Antibody Fv variants against bacterial ribosomal protein bS16

The starting design was an antibody Fv modelled against bS16, a protein of the bacterial small ribosomal subunit, with its VH loops making most of the contact. All structures and binding effects here are computational predictions, and none was measured experimentally.

Target: MAVRIRLTRMGRKKKPFYRIVVADSEAKRDGRFLEVVGTYDPMQNPAAVNIKQDRVADWLAKGAKPTDTVRSLLKGAQAQPAAAAE

Starting design: VH: QVQLVQSGAEVKKPGASVKVSCKASGYTFNLYRMNWMRQAPGQGLEWMGWILPGPGTTTYADKFQGRVTFTLDTSISTAYMELSRLRSDDTAVYYCARRPIDEDEGVPDKWGQGTLVTVSS VL: DVVMTQSPLSLPVTLGQPASISCRSSQSLLLYDGYTRLHWYLQKPGQSPQLLIYLASNRYWGVPDRFSGSGSGTDFTLKISRVEAEDVGVYYCMQNFQLPYTFGQGTKLEIK

Numbering runs sequentially along each chain. Binder residues are marked VH or VL, and unmarked residues belong to the target.

VH T28, VH N30 and VH L31 lay against the target loop holding P42 and M43. The second VH loop followed the helix from D68 to K75, while VH I101 and VH D102 reached Y18. VL Y32 rested on A2, and VL R37 sat near the similarly charged R4. Each trial mutated the best design so far, called the parent, and only improvements were carried forward.

Trial 1 changed L to D at VL position 31, and predicted affinity improved. Leucine had only grazed R4, whereas aspartate formed a salt bridge with it. A negative charge apparently suited this basic patch better than a hydrocarbon did, and the variant became the parent.

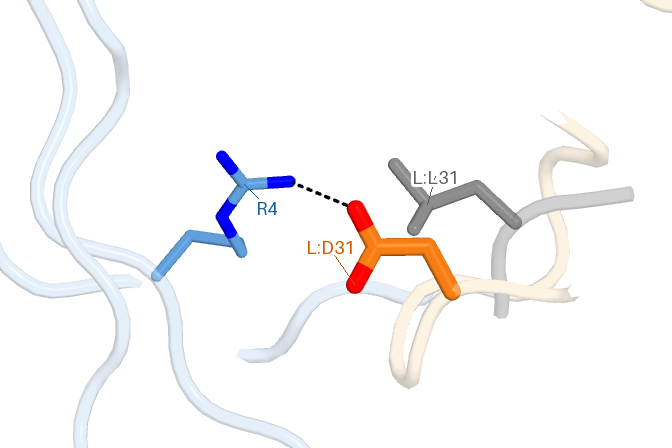
L to D at VL position 31 beside R4, with the old side chain gray, the new one orange and the target blue. Each close-up shows one of several predicted models, with close polar atoms joined by dashes; the discussion ignores those that don't recur across predictions.

In trial 2, changing D to Y at VL position 33 reduced predicted binding relative to the parent. The aspartate had formed its own salt bridge with R4. Tyrosine instead lay against R4 and S25, and the bridge from VL D31 disappeared too. Aromatic packing seemed a poor exchange for charge pairing.

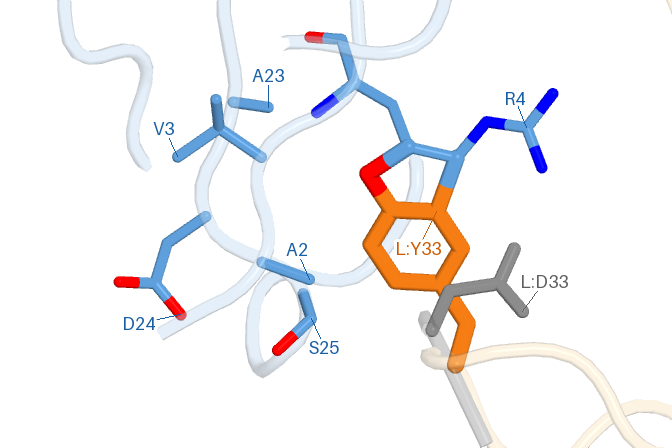
D to Y at VL position 33, with target residues including A2, R4 and S25.

In silico, trial 3, T to R at VH position 59, lowered affinity. Threonine had brushed S72 and K75, but arginine found no lasting partner, and the backbone of VH P53 lost its hydrogen bond to Y40. A long, positive side chain may have been unwelcome near K75.

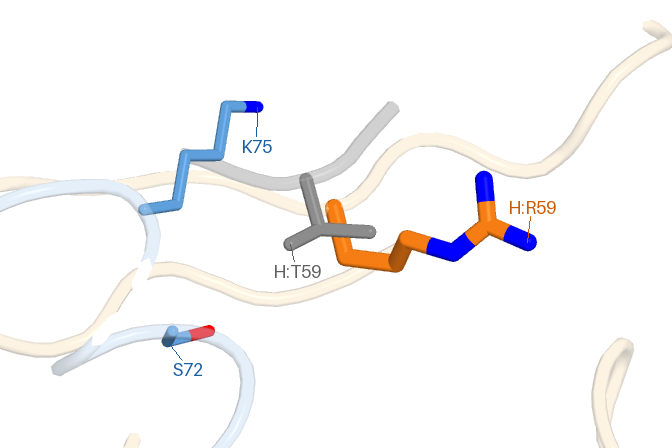
T to R at VH position 59, with S72 and K75.

With L to N at VH position 31, in trial 4, predicted affinity fell sharply. Leucine had rested against P16, and the variant could not be placed reliably on the target, leaving its contacts unknown. A polar amide was plausibly a poor substitute for leucine against the nonpolar proline ring.

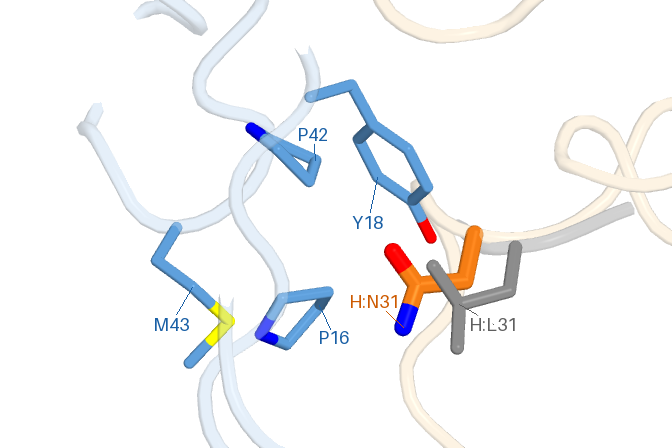
L to N at VH position 31, with P16, Y18, P42 and M43.

The expected effect of trial 5, Y to L at VL position 32, was stronger binding. Leucine touched A2 and K65 as tyrosine had, and kept the backbone hydrogen bond to S25, so the contacts did not explain the gain. The mutation joined VL D31 in the parent.

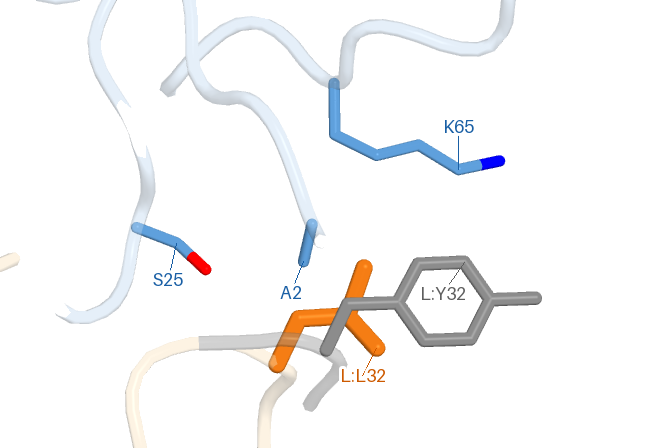
Y to L at VL position 32, with A2, S25 and K65.

Trial 6 changed E to R at VH position 105, and predicted affinity was about the same. Glutamate had no stable contact with the target, while arginine came near R29. The like charges carried no evident cost, perhaps because a flexible side chain here could turn toward solvent. The parent kept glutamate.

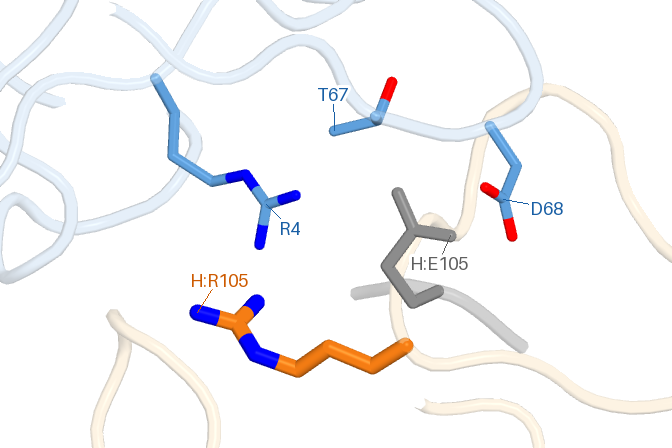
E to R at VH position 105, with R4, T67 and D68.

In trial 7, changing E to S at VH position 103 reduced modelled binding. Glutamate had made only glancing contact with R29 and T67, and serine held no contact at all. Such light touches explained little, although the negative charge may have helped near the basic R29.

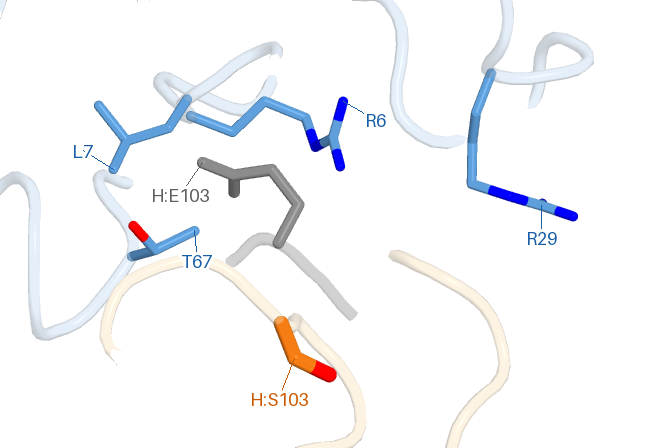
E to S at VH position 103, with R6, L7, R29 and T67.

By computation, trial 8, T to E at VH position 59, left affinity essentially unaltered. Threonine had skimmed S72 and K75; glutamate skimmed only K75, and VH T57 lost contact with G76. No salt bridge formed, suggesting that merely placing an opposite charge nearby was not enough.

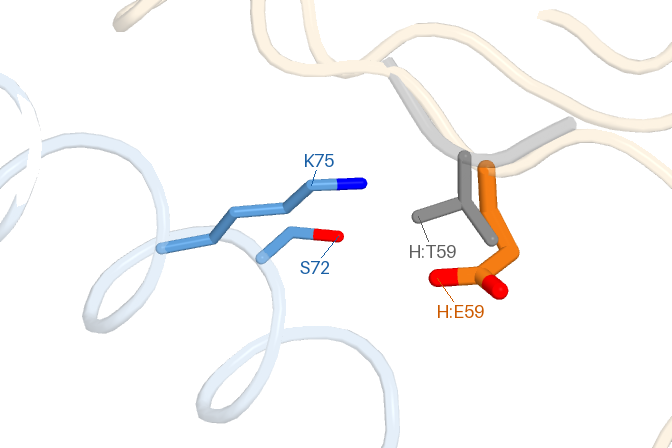
T to E at VH position 59, with S72 and K75.

With R to S at VH position 99, in trial 9, predicted affinity stayed about where it was. Arginine's faint contact with T69 vanished, and elsewhere VL D31 gained a salt bridge with K65. Either the arginine contributed little in this parent or the changes offset each other. The mutation was not kept.

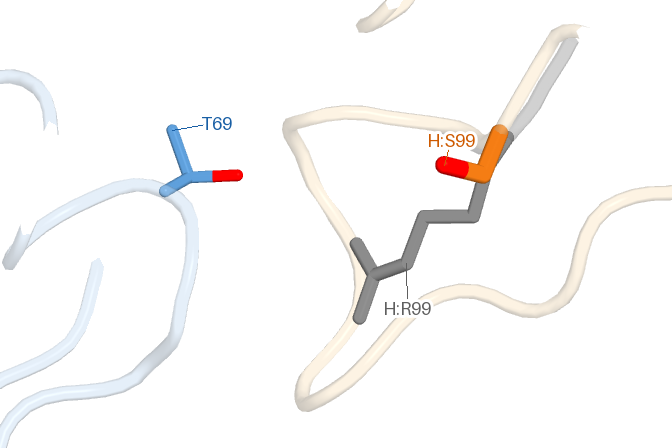
R to S at VH position 99, with T69.

Trial 10, T to Q at VH position 59, was expected to make binding neither stronger nor weaker. Like glutamate, glutamine gave up the light touch on S72 and only grazed K75, while VH T57 again parted from G76. The position looked peripheral, with only arginine penalized among the residues tried.

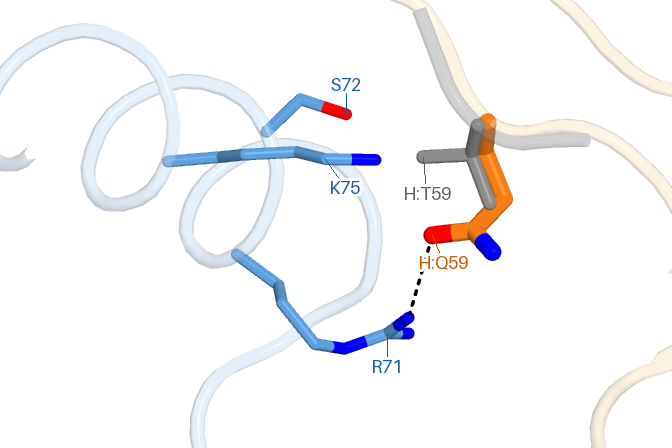
T to Q at VH position 59, with R71, S72 and K75.

Trial 11 changed D to W at VH position 102, and predicted affinity worsened greatly. Aspartate had hydrogen-bonded to Y18, and with tryptophan no trustworthy arrangement of the complex emerged. Losing that bond, removing the charge or crowding the site with a large ring could each have contributed.

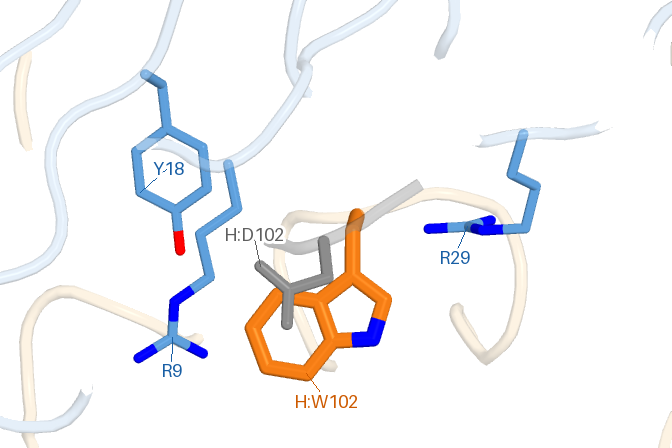
D to W at VH position 102, laid onto the parent's pose, with R9, Y18 and R29.

In trial 12, changing R to F at VH position 33 improved predicted binding. Arginine had hydrogen-bonded to T69, whereas phenylalanine lay against both T69 and S72. Nearby, VH E103 gained a hydrogen bond to T67 and VH T57 shifted from G76 to K75, while VH W50 lost its hydrogen bond to S72 and VH L52 left T69. Covering this helix face with a ring seemed worth more than the contacts surrendered. The variant became the parent.

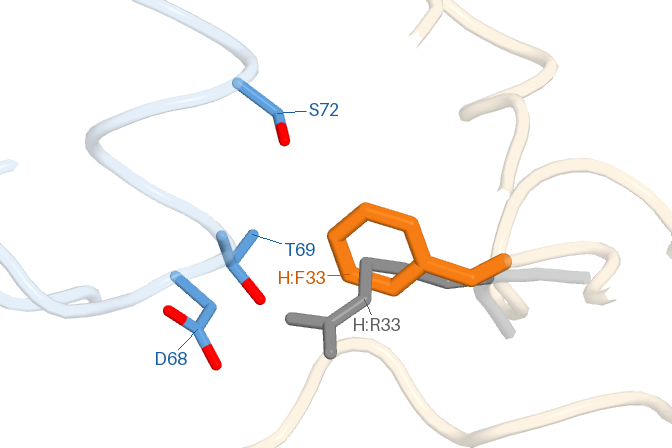
R to F at VH position 33, with D68, T69 and S72.

In silico, trial 13, L to K at VL position 32, lowered affinity. In this parent leucine packed against R4 and K65, and lysine retained only R4. The salt bridge to R4 passed from VL D31 to VL D33, and the backbone of VH N30 gained a hydrogen bond to Y40. A positive charge probably fitted badly among these basic target residues.

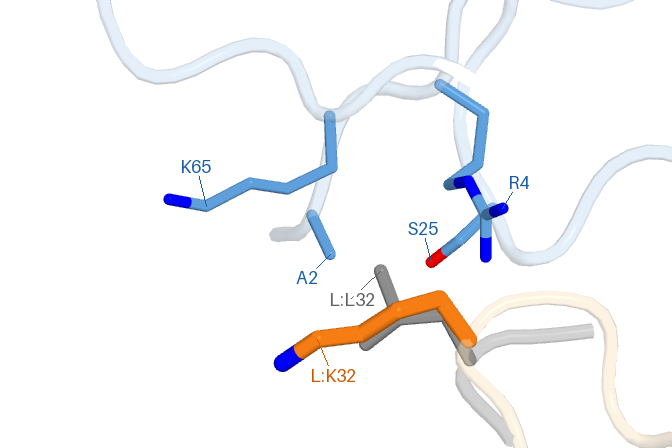
L to K at VL position 32, with A2, R4, S25 and K65.

With F to N at VH position 33, in trial 14, computed affinity fell. Asparagine traded the ring's packing against T69 and S72 for a hydrogen bond to T69, much like the earlier arginine's. VH L52 regained T69, and VH E103 touched D68 and bonded to its backbone, without making up the loss. Together, the residues tried here suggested that nonpolar coverage mattered more than a hydrogen bond.

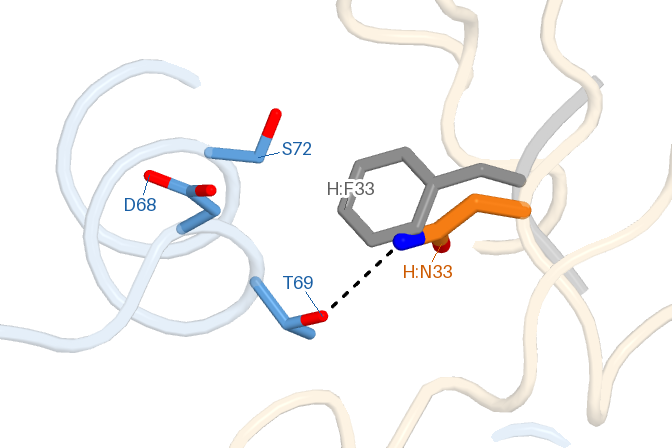
F to N at VH position 33, with D68, T69 and S72.

The predicted effect of trial 15, L to Y at VH position 52, was weaker binding. Leucine had sat against S72 and L73. Tyrosine left those helix residues to pack against Y40 and hydrogen-bond to it, and VH I101 lost its own contact with Y40. The new bond apparently came at the price of more useful packing.

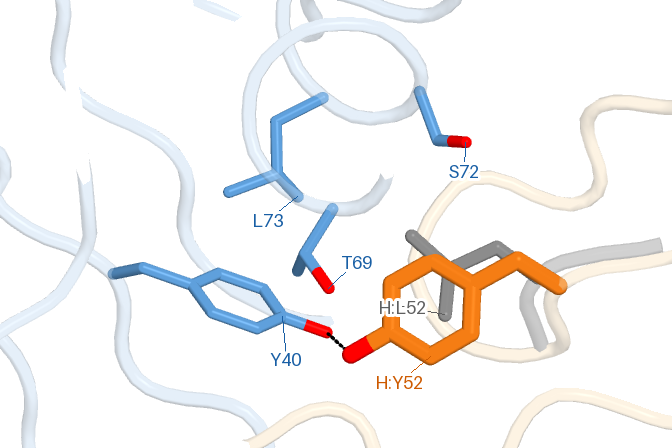
L to Y at VH position 52, with Y40, T69, S72 and L73.

Trial 16 changed R to Y at VH position 99, and predicted affinity worsened. In this parent arginine formed a salt bridge with D68, which tyrosine scarcely reached. VH L52 lost S72, VH I101 lost its packing against T69, and VH E103 lost its bond to T67. New contacts from VH T57 to G76, VH D104 to R6 and VL Y101 to D68 did not compensate. Serine had been tolerated in a parent lacking the bridge, so the cost may have reflected the broken bridge, the ring's bulk or both.

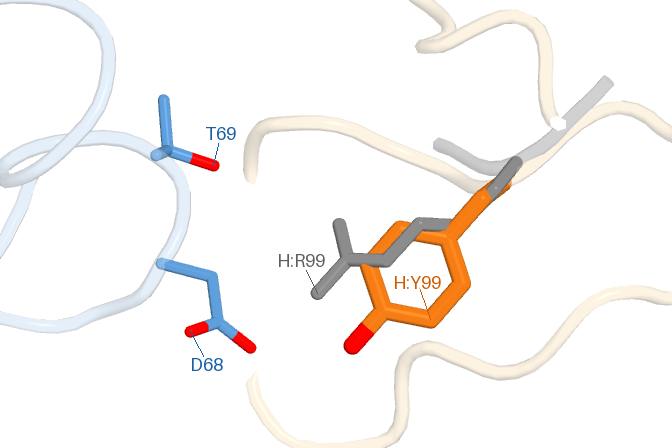
R to Y at VH position 99, with D68 and T69.

In trial 17, changing L to F at VH position 52 did essentially nothing to predicted binding. Phenylalanine kept leucine's contacts with S72 and L73 and added Y40 and T69. Elsewhere, the VH N30 backbone bonded to Y40 and VH D102 settled against Y18, while VH T28 left M43. A ring evidently fitted without net benefit, which pointed to the hydroxyl as tyrosine's likely problem. Leucine was retained.

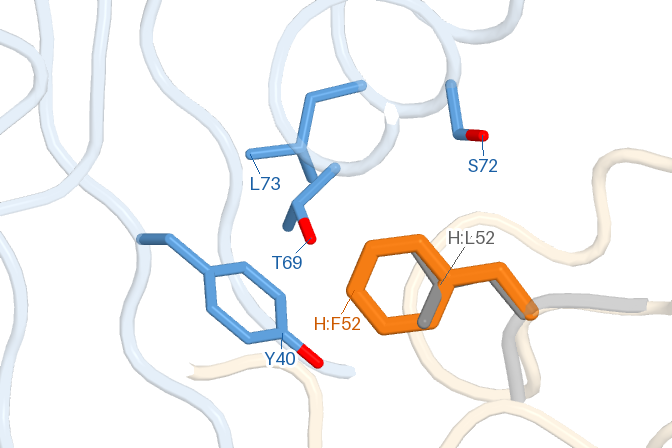
L to F at VH position 52, with Y40, T69, S72 and L73.

The best design overall was the trial 12 variant, which combined L to D at VL position 31, Y to L at VL position 32 and R to F at VH position 33. Its predicted binding ranked far above that of the start, and its interface was modelled with confidence.

Final design: VH: QVQLVQSGAEVKKPGASVKVSCKASGYTFNLYFMNWMRQAPGQGLEWMGWILPGPGTTTYADKFQGRVTFTLDTSISTAYMELSRLRSDDTAVYYCARRPIDEDEGVPDKWGQGTLVTVSS VL: DVVMTQSPLSLPVTLGQPASISCRSSQSLLDLDGYTRLHWYLQKPGQSPQLLIYLASNRYWGVPDRFSGSGSGTDFTLKISRVEAEDVGVYYCMQNFQLPYTFGQGTKLEIK

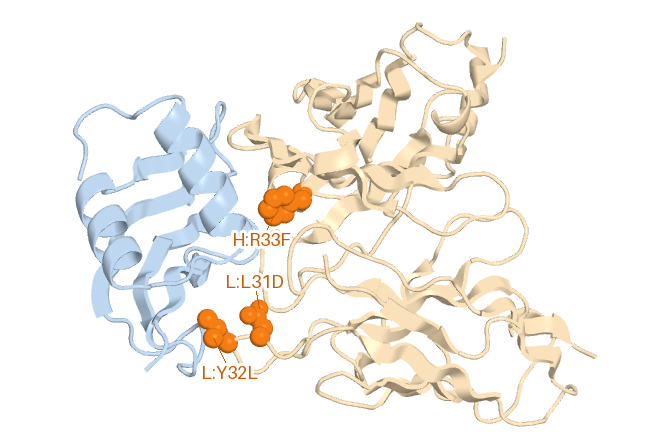
The whole final complex, with the target pale blue, the binder pale orange and the side chains that differ from the start as orange spheres.

Against this target, the predictions favored nonpolar side chains on the helix face formed by T69, S72 and L73: phenylalanine at VH position 33 and leucine or phenylalanine at VH position 52. They also favored leucine at VH position 31 against P16 and P42, and aspartate at VH position 102 near Y18. Replacing either of these last residues caused the largest losses, although only one substitute was tried for each. VH I101 spanned Y18, Y40 and T69 in the final model but was never varied.

Around the target's basic residues, the predictions favored acidic partners, namely aspartates at VL positions 31 and 33 near R4, with leucine between them. They also favored keeping VH E103, which ended up bonded to T67 and T69, and VH R99 opposite D68. VH positions 59 and 105 offered no gain from the substitutions tried. The changes to avoid, by these predictions, were positive charge at VL position 32 or VH position 59, asparagine in place of VH L31 or VH F33, tyrosine at VH position 52, and large rings in place of VL D33, VH R99 or VH D102.